# Fitting an antibody to a charged strand surface

The site on this cytoplasmic protein from Citricoccus posed a problem of mixed chemistry. Its strands displayed acidic and basic side chains beside hydrophobic ones, and an adjoining loop offered backbone groups for hydrogen bonding. An antibody Fv had to cover the nonpolar surface without burying charges unpaired.

Target sequence: MSQDPTETDGDLYATIFENEKVRVLEYRDTPGTRTHKHHHGDSLMVTLSDFQREITVAGSTRPVPLAANQVQWLPAQDHVGHNVGTTDTHVLFVELK

Starting Fv: VH: EVQLVESGGGLIQPGGSLRLSCAASGLNFSLDRMHWVRQAPGKGLEWVSVLHLGILIFYADSVKGRFTISRNNSKNTLYLQMNSLRAEDTAIYYCARDYTNYFDSWGQGTLVTVSS VL: DIQMTQSPSSVSASVGDRVTITCRASQGRKNQYAWYQQKPGKAPQLLIYAASNLHSGVPPRFSGSGSGTDFTLTITSLQPEDFASYYCQQTGRLPKRTFGGGTKVEIK

Computed backbone of the complex, before any changes:
């Protein structure tokens, strides 16, 4: 059983670059979209749209409102994402290997 | 509403060159993944090339080194420069948008015929 | 590269028939597959994504199933507008978007 986001939510996550040091995932969704639970390794998250999401980790849900063109560190975690806003989510994840 | 309109097809001799254009509207052209897909007469679909974020460019092995994908963001236009054309390149060429990992918008296609 | 083997290459059927088209990938990609419909003289249109989800506006007589390497498209009651060619596609590994060879559904 895989928790990789490209396998749990392959209609939303695409691998756009990969070498021996990094993998870059592109994530896109629309308002109301909810992912399956999936695992992110340590990564930089780069936002390409304004969005409002809720992130659930171990049953606890928190809001994550972000503007476009931001860079955030995402420590390794398992989570479910839910777009609760009115705009599409568009994000790159630069995963460290 | 996404609209994609291809143009620039025609009849060309082997070894010749053509440039195809795809005019796009109703999408975020600079941020969406844009593809060329071709279909030889009576045959199936063959993926040709993708351009993403202006710098991420990939080609099918059958066209690598001969075809070049590019764009002009101010004109919302995708291009396919086709050099060293072969009879096997004869096809309808479609441009397509890949928004959610699937080709959700397609142009009508433009016919390229490579024949002596 | 992932090879997509689609069968049958053609099927003759009558209005009201159940039609099943299969696609096999040389390497499994869970649910990372799509189906397209192409009517004669027209561009392809997305029919099913992520193996089993209907694209907006697609009638419920279409369904997709399967995971891993084997996938099916089913039309449960064939209608006149369904006479077309159908293509499966592997979508999970960029940059390549490999298609199956296609299935032509023809009126009997």
């Amino acid at each position: 059983m895989s928790q990789d986001p490209t396998e749990t939510d392959g209609d939303l996550y695409a691998t756009i670059f990969e070498n021996e040091k990094v993998r870059v995932l592109e994530y896109r969704d629309t308002p109301g979209t909810r992912t399956h639970k999936h695992h992110h390794g340590d990564s930089l998250m780069v936002t390409l749209s304004d969005f409002q999401r809720e992130i659930t980790v171990a049953g606890s849900t928190r809001p994550v409102p972000l503007a476009a063109n931001q860079v955030q560190w995402l420590p390794a975690q398992d989570h479910v994402g839910h777009n609760v806003g009115t705009t599409d989510t568009h994000v790159l994840f630069v995963e460290l290997k | 509403e996404v609209q994609l309109v291809e143009s620039g097809g025609g009849l060309i001799q082997p070894g010749g060159s053509l440039r195809l254009s795809c005019a796009a509207s109703g999408l975020n052209f600079s941020l969406d993944r844009m593809h060329w897909v071709r279909q030889a007469p009576g045959k199936g679909l063959e993926w040709v090339s993708v351009l993403h974020l202006g710098i991420l460019i990939f080609y099918a092995d059958s066209v690598k080194g001969r075809f070049t994908i590019s764009r002009n963001n101010s004109k919302n236009t995708l291009y396919l420069q086709m050099n060293s054309l072969r009879a096997e390149d004869t096809a309808i060429y479609y441009c397509a948008r890949d928004y959610t990992n699937y080709f959700d918008s397609w142009g009508q296609g433009t016919l390229v015929t490579v024949s002596s | 590269d992932i090879q997509m083997t689609q069968s049958p290459s053609s099927v003759s059927a009558s209005v009201g028939d159940r039609v099943t088209i299969t696609c096999r990938a040389s390497q499994g990609r869970k649910n990372q597959y799509a189906w397209y419909q192409q009517k004669p003289g027209k561009a392809p249109q997305l029919l099913i994504y992520a193996a089993s989800n209907l694209h907006s506006g697609v009638p419920p007589r279409f369904s997709g199933s399967g995971s891993g390497t084997d996938f099916t498209l089913t039309i449960t009651s064939l209608q006149p507008e369904d006479f077309a060619s159908y293509y499966c596609q592997q979508t999970g590994r960029l940059p390549k978007r490999t298609f199956g060879g296609g299935t032509k559904v023809e009126i009997k």

Every binding outcome below, like every structure, came from computation rather than measurement. Numbering is sequential along each chain. Binder residues are marked heavy or light, and each variant was compared with its parent, the best design at that point.

## Heavy His52Phe + heavy Leu56Phe + light Arg93Ser

Swapping in these three residues left a weaker predicted binder. In the parent, heavy His52 hydrogen-bonded to target Glu26, heavy Leu56 rested on target Ile16, and light Arg93 had no stable partner. Phenylalanine cannot supply that hydrogen bond, a plausible cost, but the variant could not be placed reliably enough to tell.

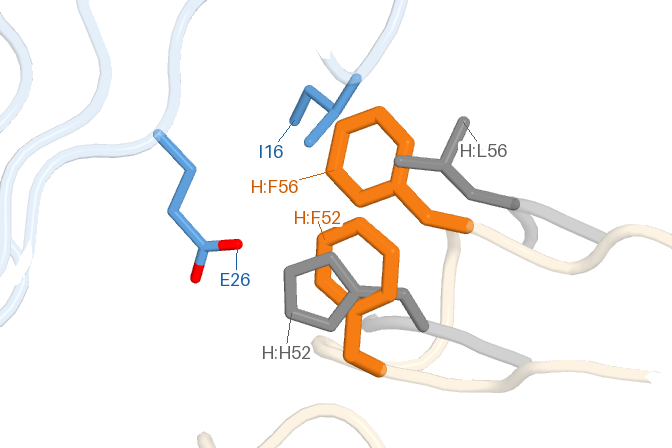
Heavy His52Phe + heavy Leu56Phe, with old side chains gray, new ones orange, and target Ile16 and Glu26 blue. In every panel, a dashed line is a polar contact in that particular model; a bond that most other predictions lack is treated as absent in the text.

## Heavy Asp32Lys + heavy Arg33Tyr

Predicted binding after this pair was reduced. Heavy Asp32 and heavy Arg33 had formed salt bridges with target Arg28 and Glu26, respectively. Reversing one charge and removing the other probably spoiled this complementarity, although no dependable bound structure emerged.

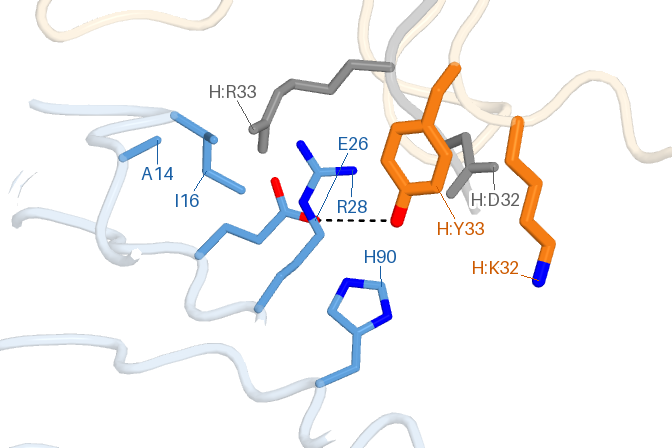
Heavy Asp32Lys + heavy Arg33Tyr with target Glu26 and Arg28.

## Heavy Tyr99Trp + heavy Tyr102Arg

These changes read as a gain in predicted affinity and were kept. Heavy Tyr99 had lain against target Arg28 and hydrogen-bonded to target Asp88; the broader tryptophan spanned target Arg28, Asp29 and Thr30. Heavy position 102 went from packing against target Asp11 to bonding with its backbone. Either could have helped, as could new polar contacts from light Lys30 and light Gln32.

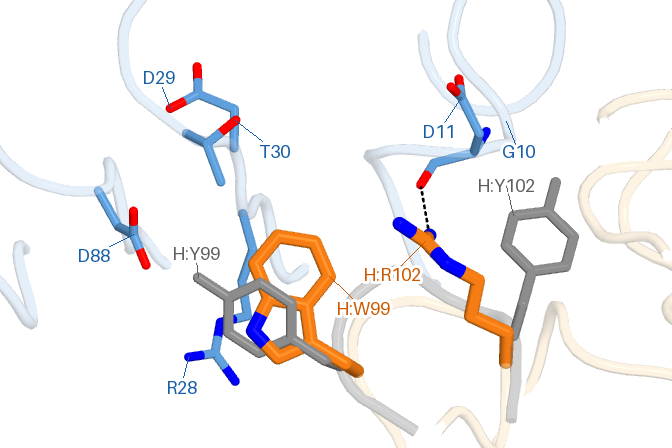
Heavy Tyr99Trp + heavy Tyr102Arg with target Asp11, Arg28, Asp29 and Thr30.

## Heavy Leu56Phe + heavy Thr100Val

Introducing this pair gave tighter modelled binding and a new parent. Heavy Phe56 kept leucine's contact with target Ile16 and added target Phe17. Where threonine had met only target Leu12, heavy Val100 also reached target Asp11, Tyr13 and Arg28. Both changes plausibly buried more nonpolar surface, though their contributions were not separated.

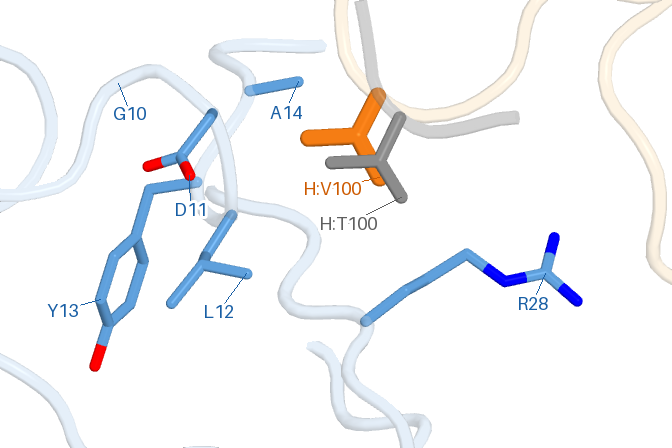
Heavy Thr100Val with target Asp11, Leu12, Tyr13 and Arg28.

## Heavy Leu31Val + heavy Phe58Tyr

With these changes, binding was predicted to improve, and both were carried forward. Heavy position 31 exchanged a backbone hydrogen bond to target Arg28 for packing against target Leu48 and His90. Heavy Phe58 had only grazed target Ile16 and Phe17, whereas tyrosine, with its added hydroxyl, bonded to the backbone of target Ile16. These gains apparently outweighed the lost hydrogen bond between heavy His52 and target Glu26.

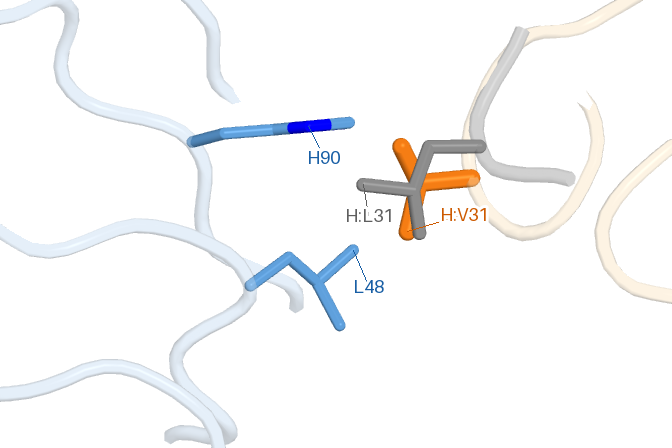
Heavy Leu31Val with target Leu48 and His90.

## Heavy Asp32Gln

The predicted outcome of heavy Asp32Gln was a large loss of affinity. Aspartate had formed a salt bridge with target Arg28, which neutral glutamine scarcely reached. Hydrogen bonds regained elsewhere did not compensate. Because this change came alone, it gave the clearest evidence for a negative charge at this position.

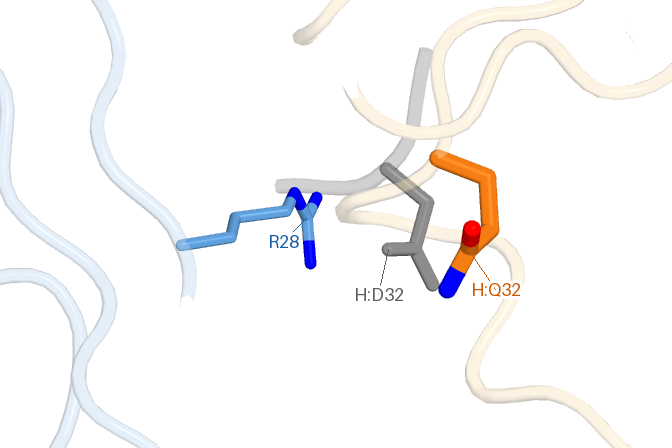
Heavy Asp32Gln with target Arg28.

## Heavy Asp32Glu + heavy Asn101Glu

Swapping in two glutamates left a far weaker predicted binder. Heavy Glu32 preserved the bridge to target Arg28, while heavy position 101 traded a hydrogen bond to the backbone of target Gly10 for contact with target Ala14. The latter seemed the likelier cost, since a carboxylate cannot donate hydrogen bonds as asparagine's amide does.

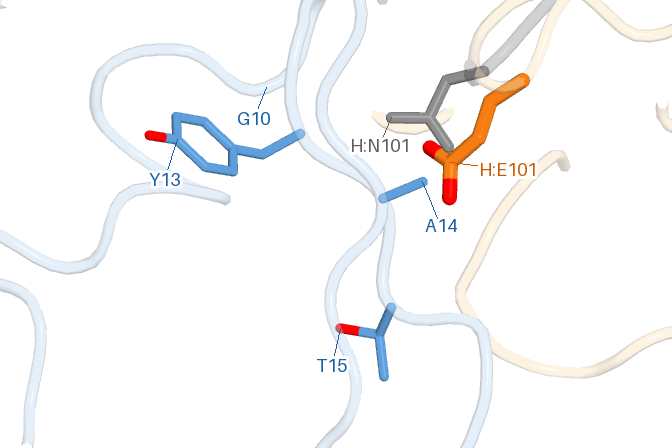
Heavy Asn101Glu with target Gly10 and Ala14.

## Light Thr91Lys

Computed binding after light Thr91Lys was improved, and the lysine stayed. Threonine had made no persistent contact, but the longer side chain reached target Ala14. No salt bridge appeared, so reach may have mattered more than charge. Other light-chain contacts with target Asp11 and Thr15 disappeared, leaving the gain only partly explained.

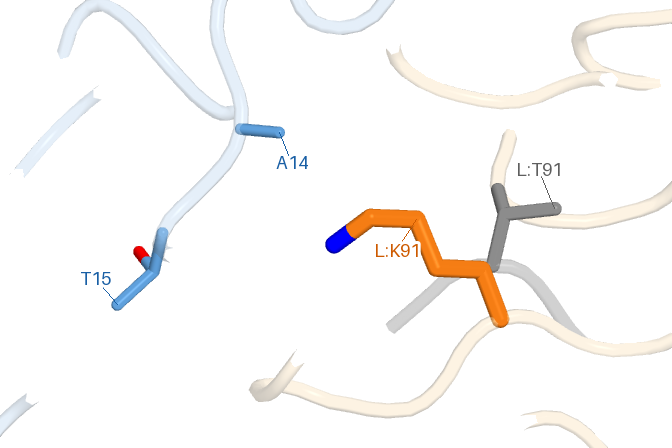
Light Thr91Lys with target Ala14 and Thr15.

## Heavy Asp32Glu + heavy Gly54Asp + light Lys30Ser

This combination read as a gain in modelled affinity and became the parent. Heavy Glu32 bridged to target Arg28 as aspartate had, and neither other position engaged the target steadily before or after. The contacts did not explain the gain. Glutamate was evidently tolerated at heavy position 32, however, deepening the suspicion of heavy Asn101Glu.

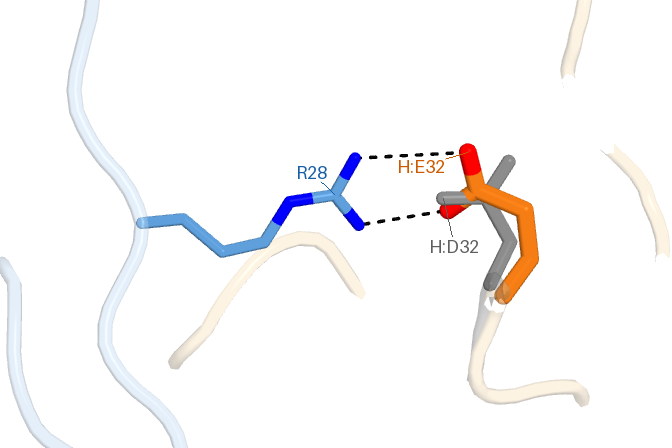
Heavy Asp32Glu with target Arg28.

## Heavy Val31Ile + heavy Arg33Asn

Introducing these changes gave much looser predicted binding. Heavy Ile31 lost valine's packing against target Leu48 and His90, bonding instead through its backbone to target Arg28. Heavy Asn33 reduced the salt bridge with target Glu26 to a hydrogen bond. Poorer fit and lost charge pairing may both have contributed.

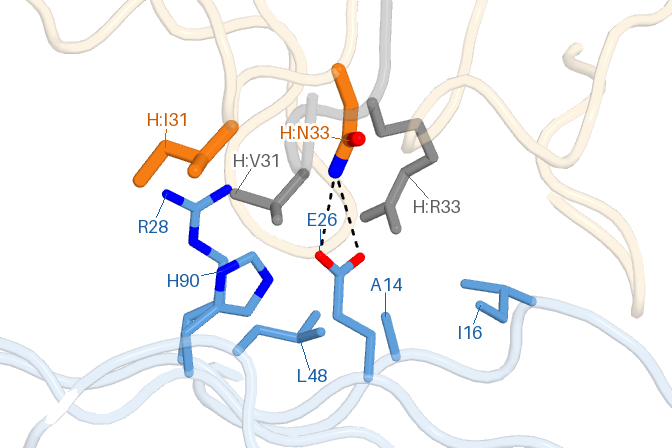
Heavy Val31Ile + heavy Arg33Asn with target Glu26, Arg28, Leu48 and His90.

## Heavy Asn28Val + light Leu94Met

With this pair, binding was predicted to weaken. Heavy Val28 lost asparagine's marginal contact with target Leu48, while light Met94 lay against target Phe17 as leucine had. Methionine's flexibility might have carried a cost, but contacts were gained elsewhere and the structure offered no clear cause.

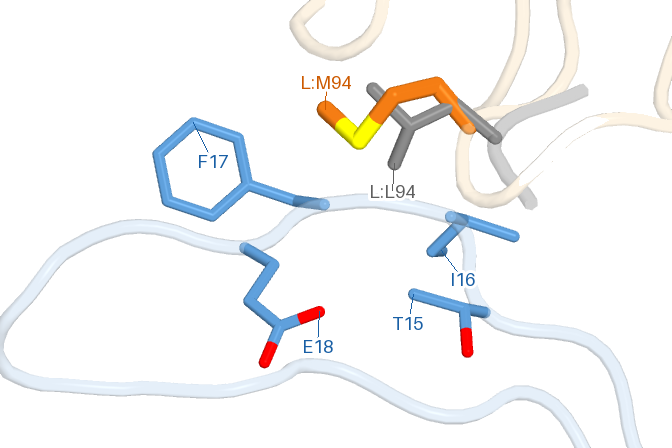
Light Leu94Met with target Ile16 and Phe17.

## Heavy Glu32Asp + heavy Val100Pro + light Asn53Thr

The computed outcome of this trio was a large loss of affinity. Heavy Asp32 retained the bridge to target Arg28, and light Thr53 lost only a faint contact with target Asp11. Heavy Pro100 still touched target Arg28 but gave up valine's contacts with target Asp11, Leu12 and Tyr13. Proline, which also constrains the backbone, was the likeliest cause.

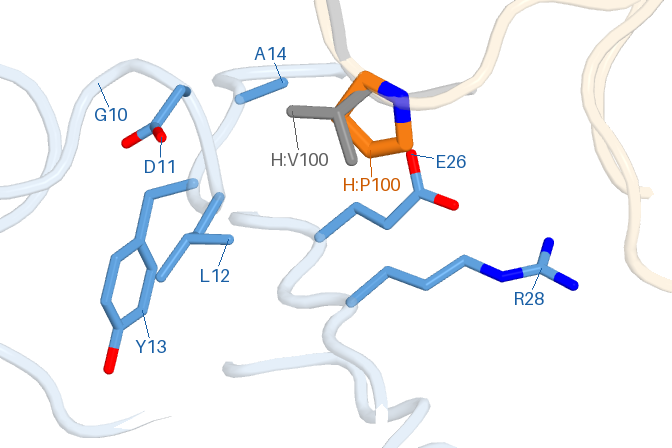
Heavy Val100Pro with target Asp11, Leu12, Tyr13 and Arg28.

## Heavy Tyr58Arg + heavy Asn101Tyr

Swapping in these residues left a much weaker binder in the prediction. Heavy Arg58 lost tyrosine's bond to the backbone of target Ile16 and found no replacement. Heavy Asn101 had merely brushed target Gly10 and Asp11; tyrosine met target Ala14 and bonded to the backbone of target Thr15. Its bulk may have displaced the second heavy-chain binding loop, which lost packing against target Val24, Glu26 and Leu92.

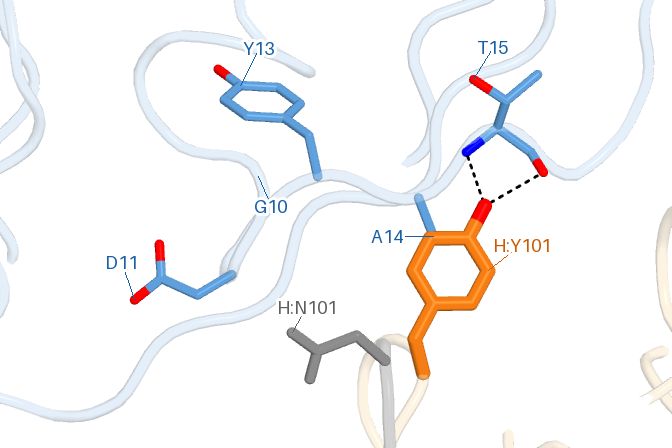
Heavy Asn101Tyr with target Gly10, Asp11, Ala14 and Thr15.

## Heavy Phe56Tyr + heavy Asn101Arg

Modelled binding after these changes was sharply reduced. Heavy Tyr56 remained against target Ile16 and Phe17 but lost target Val24. Heavy Arg101 engaged more than asparagine had, bonding to the backbone of target Gly10 and Tyr13 and packing against target Gly10 and Ala14. Stripping water from the new hydroxyl or charge may have cost more than these contacts returned.

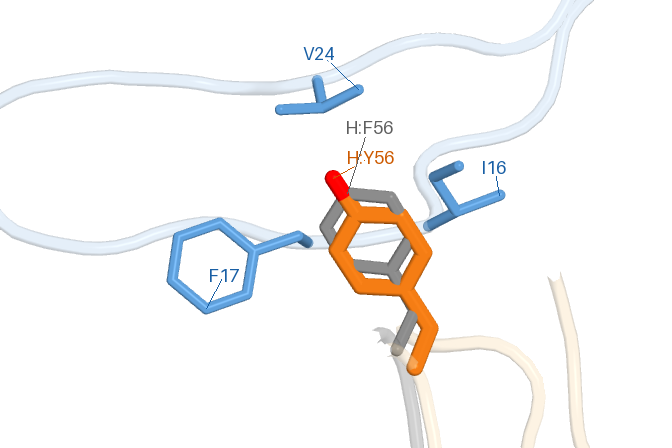
Heavy Phe56Tyr with target Ile16, Phe17 and Val24.

## Heavy Arg33Ser + heavy Leu53Ile

This pair read as a large loss in predicted affinity. Heavy Ile53 kept leucine's contact with target Leu92, but the short, neutral heavy Ser33 abandoned target Glu26, as did heavy His52. The missing salt bridge was the probable cause, consistent with the other variants that replaced this arginine.

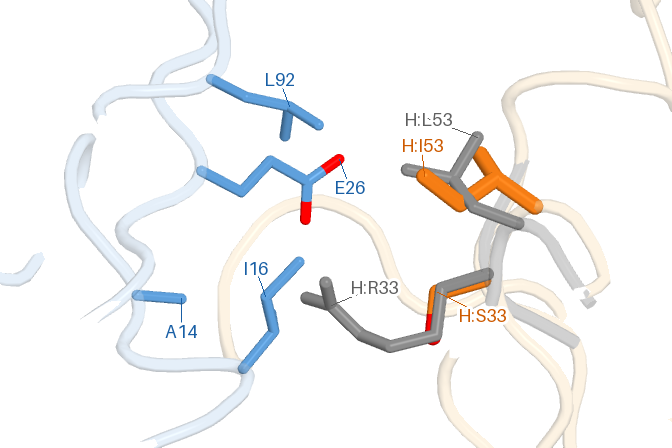
Heavy Arg33Ser + heavy Leu53Ile with target Glu26 and Leu92.

## The resulting design

The best design was the parent established by heavy Asp32Glu + heavy Gly54Asp + light Lys30Ser. It also carried Leu31Val + Leu56Phe + Phe58Tyr + Tyr99Trp + Thr100Val + Tyr102Arg in the heavy chain and Thr91Lys in the light chain. Its interface was modelled with confidence, and its predicted binding far exceeded that of the starting Fv.

Final Fv: VH: EVQLVESGGGLIQPGGSLRLSCAASGLNFSVERMHWVRQAPGKGLEWVSVLHLDIFIYYADSVKGRFTISRNNSKNTLYLQMNSLRAEDTAIYYCARDWVNRFDSWGQGTLVTVSS VL: DIQMTQSPSSVSASVGDRVTITCRASQGRSNQYAWYQQKPGKAPQLLIYAASNLHSGVPPRFSGSGSGTDFTLTITSLQPEDFASYYCQQKGRLPKRTFGGGTKVEIK

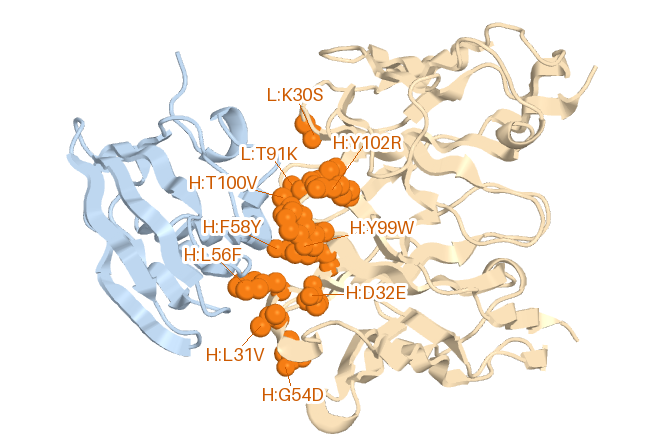
The final complex, with the target pale blue, the binder pale orange and side chains differing from the start as orange spheres.

## What the predictions favored

The predictions favored complementary charges: an acid at heavy position 32 facing target Arg28, and arginine at heavy position 33 facing target Glu26. Around this pair they favored nonpolar packing, with heavy Val31 against target Leu48 and His90, heavy Trp99 across target Arg28 to Thr30, and heavy Val100 along target Asp11 to Tyr13. The patch of target Ile16, Phe17 and Val24 suited heavy Phe56, supported by light Leu94 and a hydrogen bond from heavy Tyr58 to the target backbone. Lysine was preferred to threonine at light position 91.

The clearest change to avoid was neutralizing heavy position 32. Combined changes also argued, less directly, against removing heavy Arg33, placing proline at heavy position 100, or replacing heavy Asn101 with a larger side chain, even one that made additional contacts.